User: The target is the PTS fructose transporter subunit IIA from Erysipelotrichaceae: MTTLLILSHADLSETLYKTVSLIMGRPKDNVHYITLPYGKNLEQYQSEIEKVIEDSGSKGTLILTDLMGGSPFMITARVYSRLKNEYPLEMITGVNMPMLMEVISNLEGHSLEELKKIALESGKSGIVDFKEAIERREPEREGER

The starting design is a 63-residue minibinder: SIEERIREDREWAEVLRAIIAEMKRLASGLPPGAPRRIFLEEETREAEAELRATEERLRRRAQ

Modelled complex:
Amino acid sequence: MTTLLILSHADLSETLYKTVSLIMGRPKDNVHYITLPYGKNLEQYQSEIEKVIEDSGSKGTLILTDLMGGSPFMITARVYSRLKNEYPLEMITGVNMPMLMEVISNLEGHSLEELKKIALESGKSGIVDFKEAIERREPEREGER
Amino acid sequence: SIEERIREDREWAEVLRAIIAEMKRLASGLPPGAPRRIFLEEETREAEAELRATEERLRRRAQ
Repeated sequence: MTTLLILSHADLSETLYKTVSLIMGRPKDNVHYITLPYGKNLEQYQSEIEKVIEDSGSKGTLILTDLMGGSPFMITARVYSRLKNEYPLEMITGVNMPMLMEVISNLEGHSLEELKKIALESGKSGIVDFKEAIERREPEREGER
Repeated sequence: SIEERIREDREWAEVLRAIIAEMKRLASGLPPGAPRRIFLEEETREAEAELRATEERLRRRAQ
């Protein structure tokens, strides 16, 4: 079963994990997060990421992180360049609750590549323009306030 | 090993070039002065410095 690792600046990854736990119940043991508080030793941070990836072995790791180009992303890219020939690894940026919930719901029974596609699709489709959705269903209601 | 370190630096340089290209593409799609554009441009500068350092290590080891 694929390992899921949530990364972020600060404690956003922990907050996302706790929020999904509130909504869906506690995730299984293959779901992890690592925070990046101000002043954390980046060599230690990298080692923590590497350990999760190595412990997953051939089952692979999907990483969901916050920002393209930020430290969590760049350190993971460094790890990828070192380990990609030994350990399957995929990363998606812009993590949000729809993405996280859908990936967790599908960790059993899907490959790493399938989970990557699920993350991309659900992260985008889970973002909804509230007013557009209402107006599309019942245009006459658009005049109400 | 030295050979393993050279392979790691080659892989890292390739990954860095791809990341730099993507960050530049994303930044170019944002308005000048937008906070996310400024962030991407700063991260690009840092990644470019890292790429130059990596390429210099590879050049020295090729001698």

Where do they meet?

Model: The site combines helical target residues F73, M74, A77, R78, Y80, S81, R82, K84 and E86 with the loop from L67 to G70. The binder's first helix runs along it, and its second reaches the loop. All structures and binding effects here are computed, not measured.

User: The first step changes the binder from R to F at position 7 and V to L at position 15. What happens?

Model: R7 has no stable contact, while V15 rests on target Y80 and S81. Computed binding holds level. L15 also reaches target A77, without evident benefit, and F7 stays uninvolved.

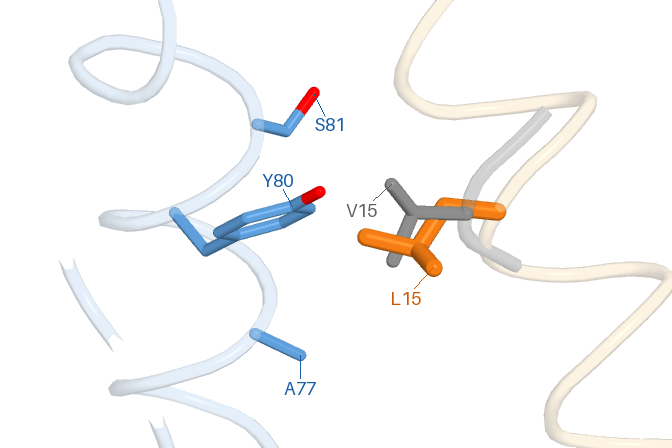
V to L at position 15 beside target A77, Y80 and S81, with the old side chain gray, the new orange and target residues blue. The close-ups each come from a single predicted structure, whose polar contacts are dashed; some don't hold up in repeat predictions, and the text doesn't count them.

User: What about F to I at position 39 and L to V at position 40?

Model: F39 lies against target L67 and G69, and L40 grazes M68. The predicted effect is neutral. Both smaller residues lose touch with the target, suggesting those contacts contribute little.

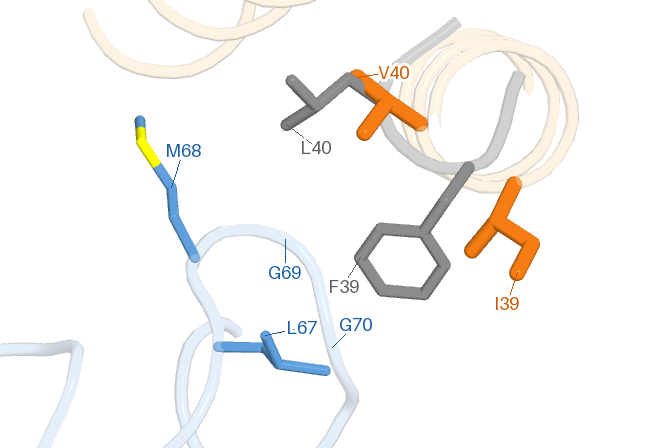
F to I at position 39 and L to V at position 40, near target L67 to G70.

User: And E to A at position 11 with W to M at position 12?

Model: E11 forms a salt bridge with target K84, and W12 covers A77, R78 and S81. The design is predicted to bind more weakly. A11 meets target S81, while M12 only skims R78 and S81. Losing the bridge, the broad ring or both could be responsible.

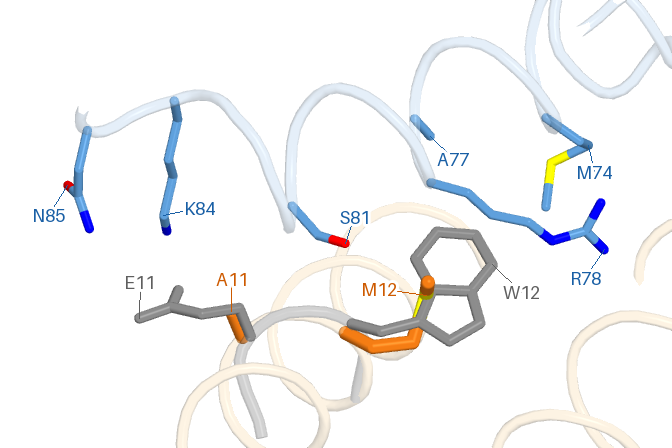
E to A at position 11 and W to M at position 12, near target A77, R78, S81 and K84.

User: Next is L to F at position 26 and E to F at position 43.

Model: L26 touches target M68, and E43 touches G69. The modelled interaction stays about as strong. F26 keeps its partner and F43 adds target G70, but binder E22 leaves M68, perhaps offsetting any gain.

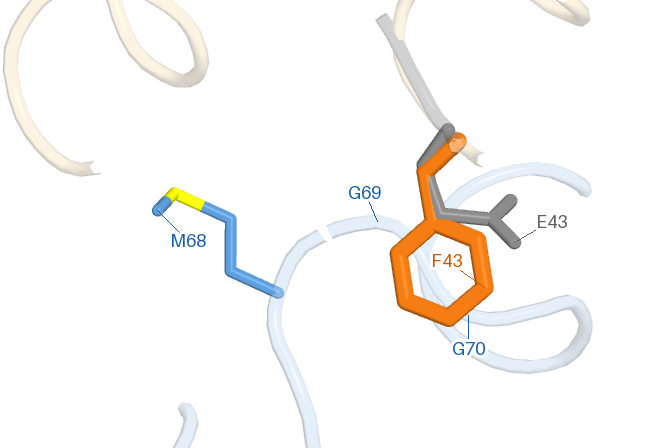
E to F at position 43 beside target M68, G69 and G70.

User: How about E to K at position 8 and E to D at position 11?

Model: E8 brushes target R82, and E11 pairs with K84. Computed binding hardly moves. K8 puts a positive charge near target R82, and D11 touches K84 without a salt bridge, so that bridge appears dispensable.

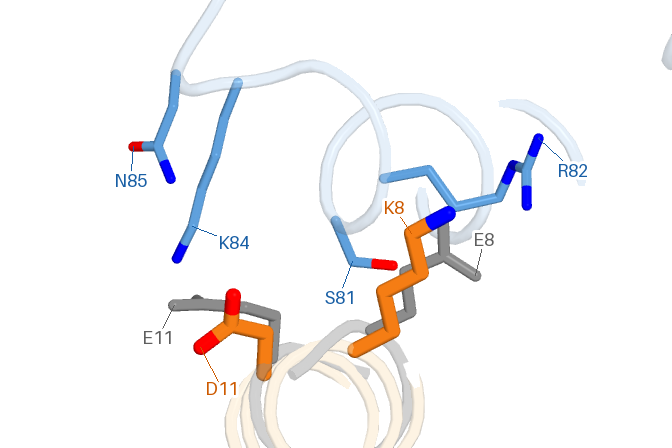
E to K at position 8 and E to D at position 11, near target R82 and K84.

User: What comes of W to I at position 12 and L to I at position 40?

Model: W12 spans target A77, R78 and S81, while L40 lightly meets M68. The pair is predicted to weaken binding. I12 just grazes target S81, and I40 makes no lasting contact. Since an earlier change at 40 is tolerated, the missing tryptophan is the likelier cause.

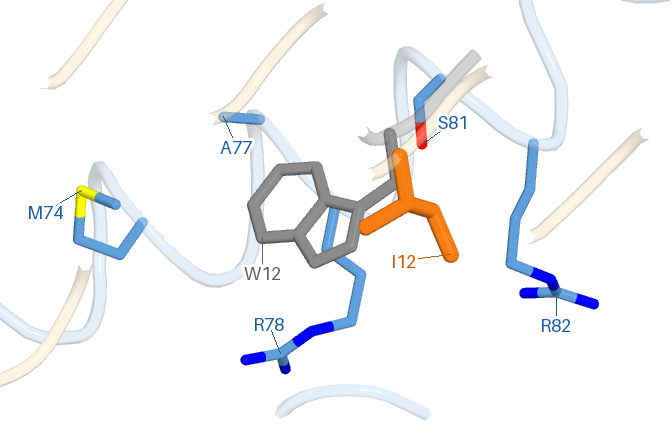
W to I at position 12 near target A77, R78 and S81.

User: And E to Q at position 4 with E to D at position 8?

Model: E4 has no regular partner, and E8 skims target R82. Predicted binding is much the same. Q4 and D8 reproduce that pattern, leaving the interface little altered.

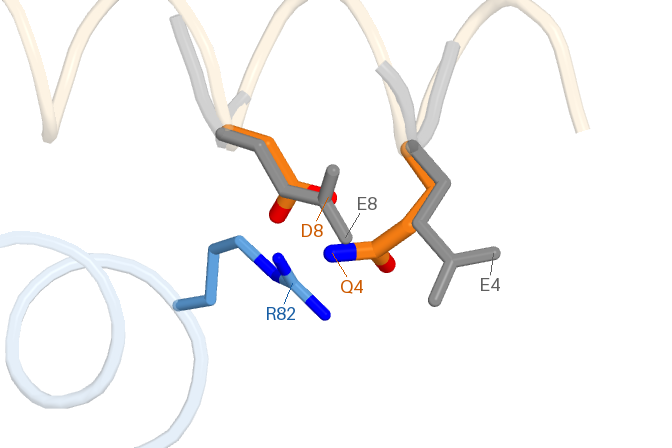
E to Q at position 4 and E to D at position 8, with target R82.

User: What about I to Y at position 19 and L to P at position 26?

Model: I19 sits on target F73 and M74, and L26 on M68. The modelled interaction gets far weaker. No reliable binding arrangement emerges, so new contacts are unknown. Tyrosine may crowd the site, or proline may disrupt the helix.

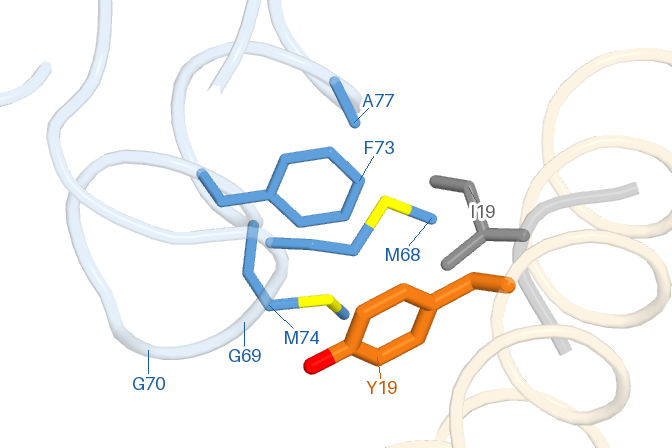
I to Y at position 19 near target F73 and M74.

User: Now R to K at position 5 and E to D at position 8?

Model: R5 makes no steady contact, and E8 lightly touches target R82. The predicted effect is negligible. K5 stays free and D8 brushes target R78, so these charge-preserving replacements seem peripheral.

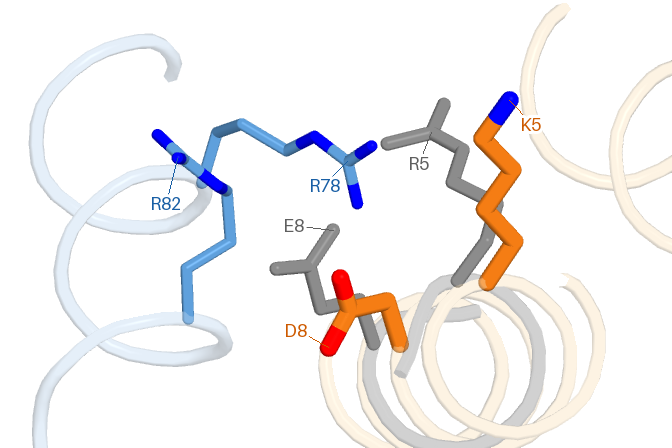
R to K at position 5 and E to D at position 8, with target R78 and R82.

User: Then E to Y at position 8 and I to N at position 19?

Model: E8 grazes target R82, while I19 contacts F73 and M74. Computed binding is about unchanged. Y8 skims target S81 and R82, and N19 retains only F73. Binder E43 gains a hydrogen bond to the target G70 backbone, possibly compensating.

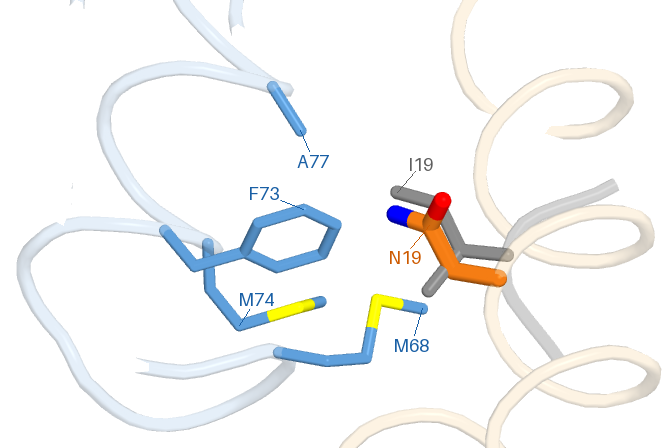
I to N at position 19 beside target F73 and M74.

User: How do E to K at position 11 and L to Q at position 16 fare?

Model: E11 bridges to target K84, and L16 just reaches M74. The predicted effect is negative. K11 hydrogen-bonds to the target S81 backbone, but Q16 makes no stable contact and binder V15 loses target Y80. A positive charge near target K84, or polarity at 16, may be unfavorable.

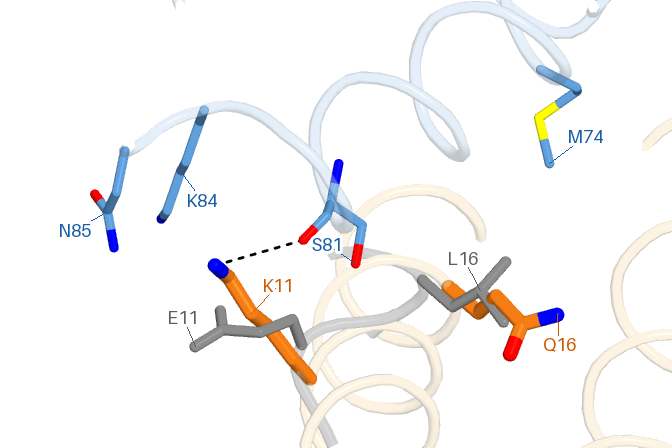
E to K at position 11 and L to Q at position 16, near target M74, S81 and K84.

User: And R to M at position 5 with E to D at position 8?

Model: R5 lacks a target partner, and E8 brushes target R82. Modelled binding stays level. M5 finds no partner either, and D8 only skims target R78, which probably explains the indifference.

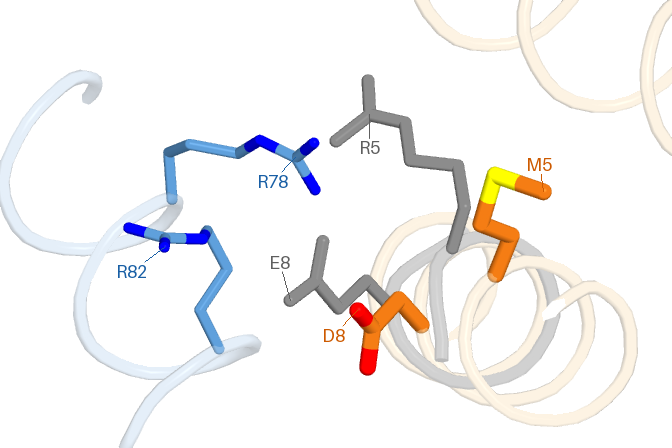
R to M at position 5 and E to D at position 8, with target R78 and R82.

User: What about E to R at position 4 and E to S at position 11?

Model: E4 has no steady contact, while E11 pairs with target K84. This design is predicted to bind more tightly and becomes the best design so far, carrying both replacements forward. S11 nestles against target S81 and hydrogen-bonds to its backbone and to K84. A small polar side chain may fit well here, though R4, despite lacking contacts, could contribute.

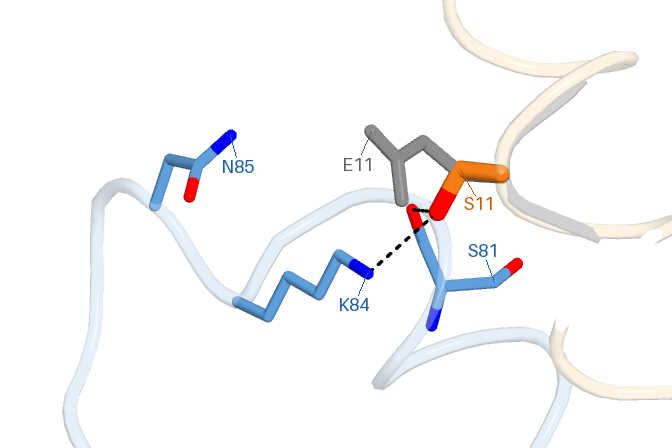
E to S at position 11 beside target S81 and K84.

User: From there, E to L at position 14 and I to P at position 19?

Model: E14 grazes target K84, and I19 rests on F73 and M74. Computed binding barely shifts. L14 loses contact, P19 keeps target F73, and binder S11 loses its bond to K84. New contacts from binder V15 to target A77 and binder E43 to target G70 may compensate, though tolerance of proline within a helix is surprising.

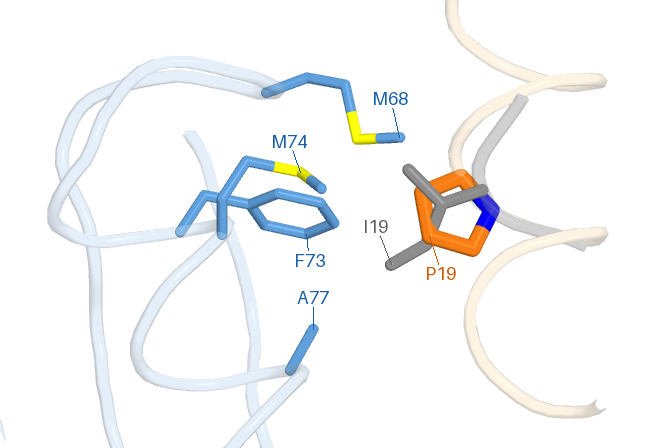
I to P at position 19 beside target F73 and M74.

User: Next, V to E at position 15 and E to D at position 43?

Model: V15 lies on target Y80 and S81, and E43 on G69. Computed binding goes down. E15 adds a hydrogen bond to target S81 and a salt bridge with K84, and D43 bonds to the G70 backbone. However, binder S11 loses target S81. That loss, or the cost of partly burying a charge, may outweigh the gains.

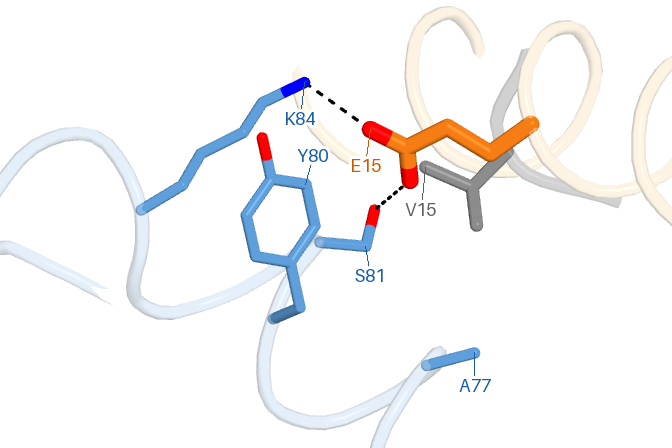
V to E at position 15 beside target Y80, S81 and K84.

User: And W to F at position 12 with V to M at position 15?

Model: W12 covers target A77, R78 and S81, while V15 meets Y80 and S81. The modelled interaction gets weaker. F12 loses target A77, which M15 picks up, and binder S11 comes off S81. Binder M23 gains target G69, but the smaller ring may fill its site less well, or methionine may displace the serine.

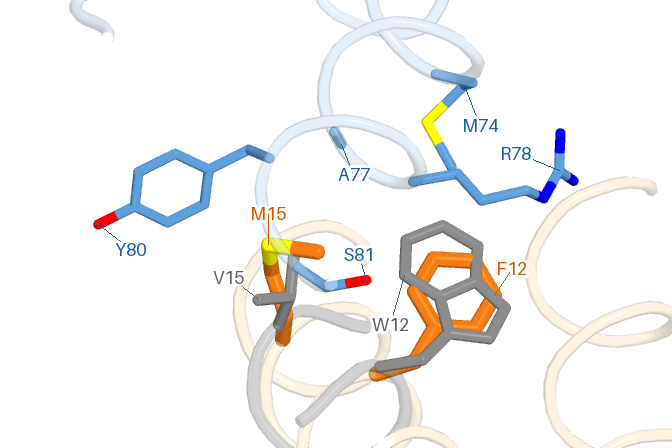
W to F at position 12 and V to M at position 15, near target A77, R78, Y80 and S81.

User: What about A to F at position 47 and E to P at position 50?

Model: In the best design so far, A47 skims target M74 and E50 forms a salt bridge with R78. These replacements are predicted to weaken binding. F47 reaches target F73 and M74, but P50 loses the bridge, and binder S11 and I19 shed contacts. Proline may distort the second helix, or phenylalanine may crowd its neighbors.

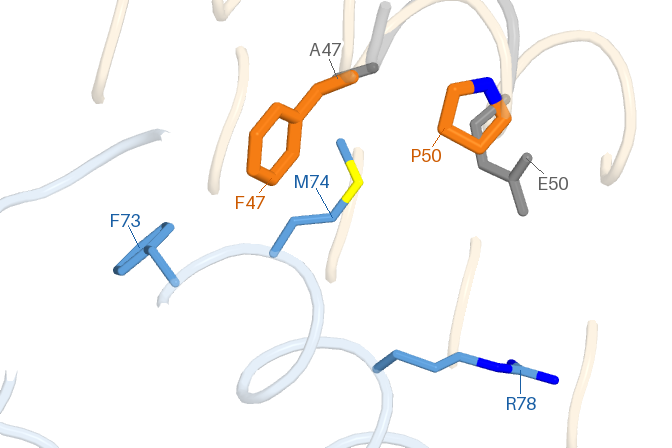
A to F at position 47 and E to P at position 50, near target F73, M74 and R78.

User: Then E to D at position 8 and R to H at position 36?

Model: E8 now rests against target R82, while R36 has no stable partner. The predicted effect is positive, and both replacements enter the best design so far. D8 still meets target R82 and H36 stays free, so the contacts leave the gain unexplained.

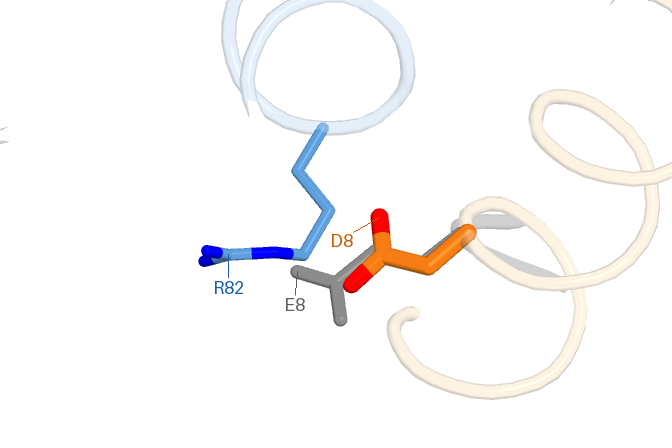
E to D at position 8 beside target R82.

User: And M to F at position 23 with E to D at position 50?

Model: M23 touches target M68, and E50 pairs with R78. Computed binding goes up, and both replacements are kept. F23 spreads over target M68, G69, F73 and M74, while D50 preserves the salt bridge. Binder R4 gains a bridge to target E86, and binder E43 a hydrogen bond to the G70 backbone. The ring plausibly fills a hydrophobic patch, though neither replacement is tested alone.

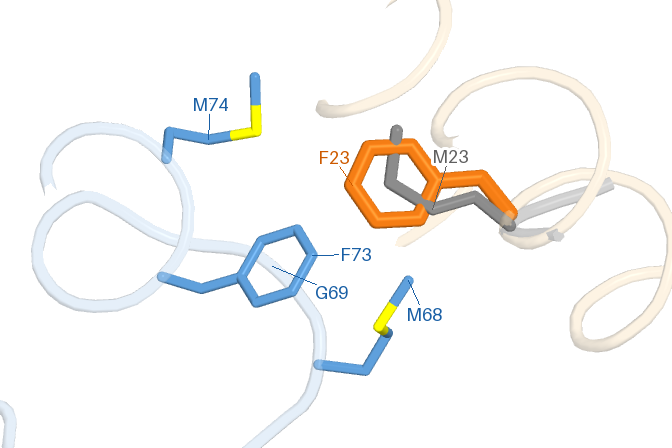
M to F at position 23 beside target M68, G69, F73 and M74.

User: Which design is best overall, and what does this target want?

Model: That last design, predicted to bind far more tightly than the start, with a confidently modelled interface: SIERRIRDDRSWAEVLRAIIAEFKRLASGLPPGAPHRIFLEEETREAEADLRATEERLRRRAQ

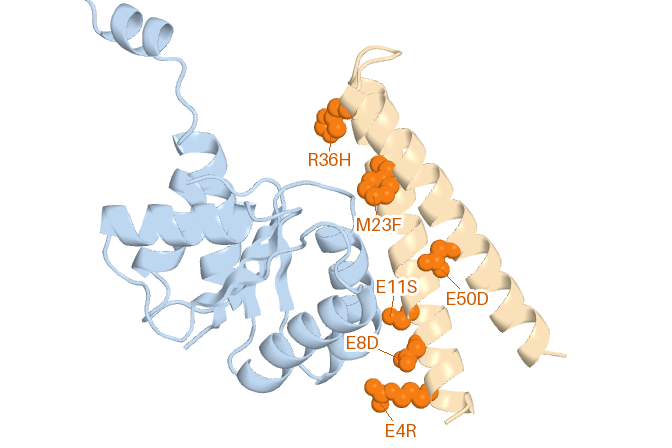
The final complex, with the target pale blue, the binder pale orange and side chains differing from the start as orange spheres.

The predictions favor a hydrophobic core on the binder's first helix: tryptophan at 12 across target M74, A77, R78 and S81, a modest nonpolar residue at 15 against Y80 and S81, and phenylalanine at 23 over M68, G69, F73 and M74. Binder I19 and L26 extend this surface, though 19 tolerates asparagine and proline.

Around it, they favor serine at 11 bonding to the target S81 backbone, an acid at 50 facing target R78, and arginine at 4 facing target E86. Binder D8 meets target R82, and binder F39 and E43 meet the loop, but these positions accept alternatives.

Every replacement is tested in a pair, so individual blame is uncertain. Still, the predictions argue against shrinking W12, placing lysine at 11 or glutamate at 15, and combining a bulky residue at 19 or 47 with proline at 26 or 50, respectively.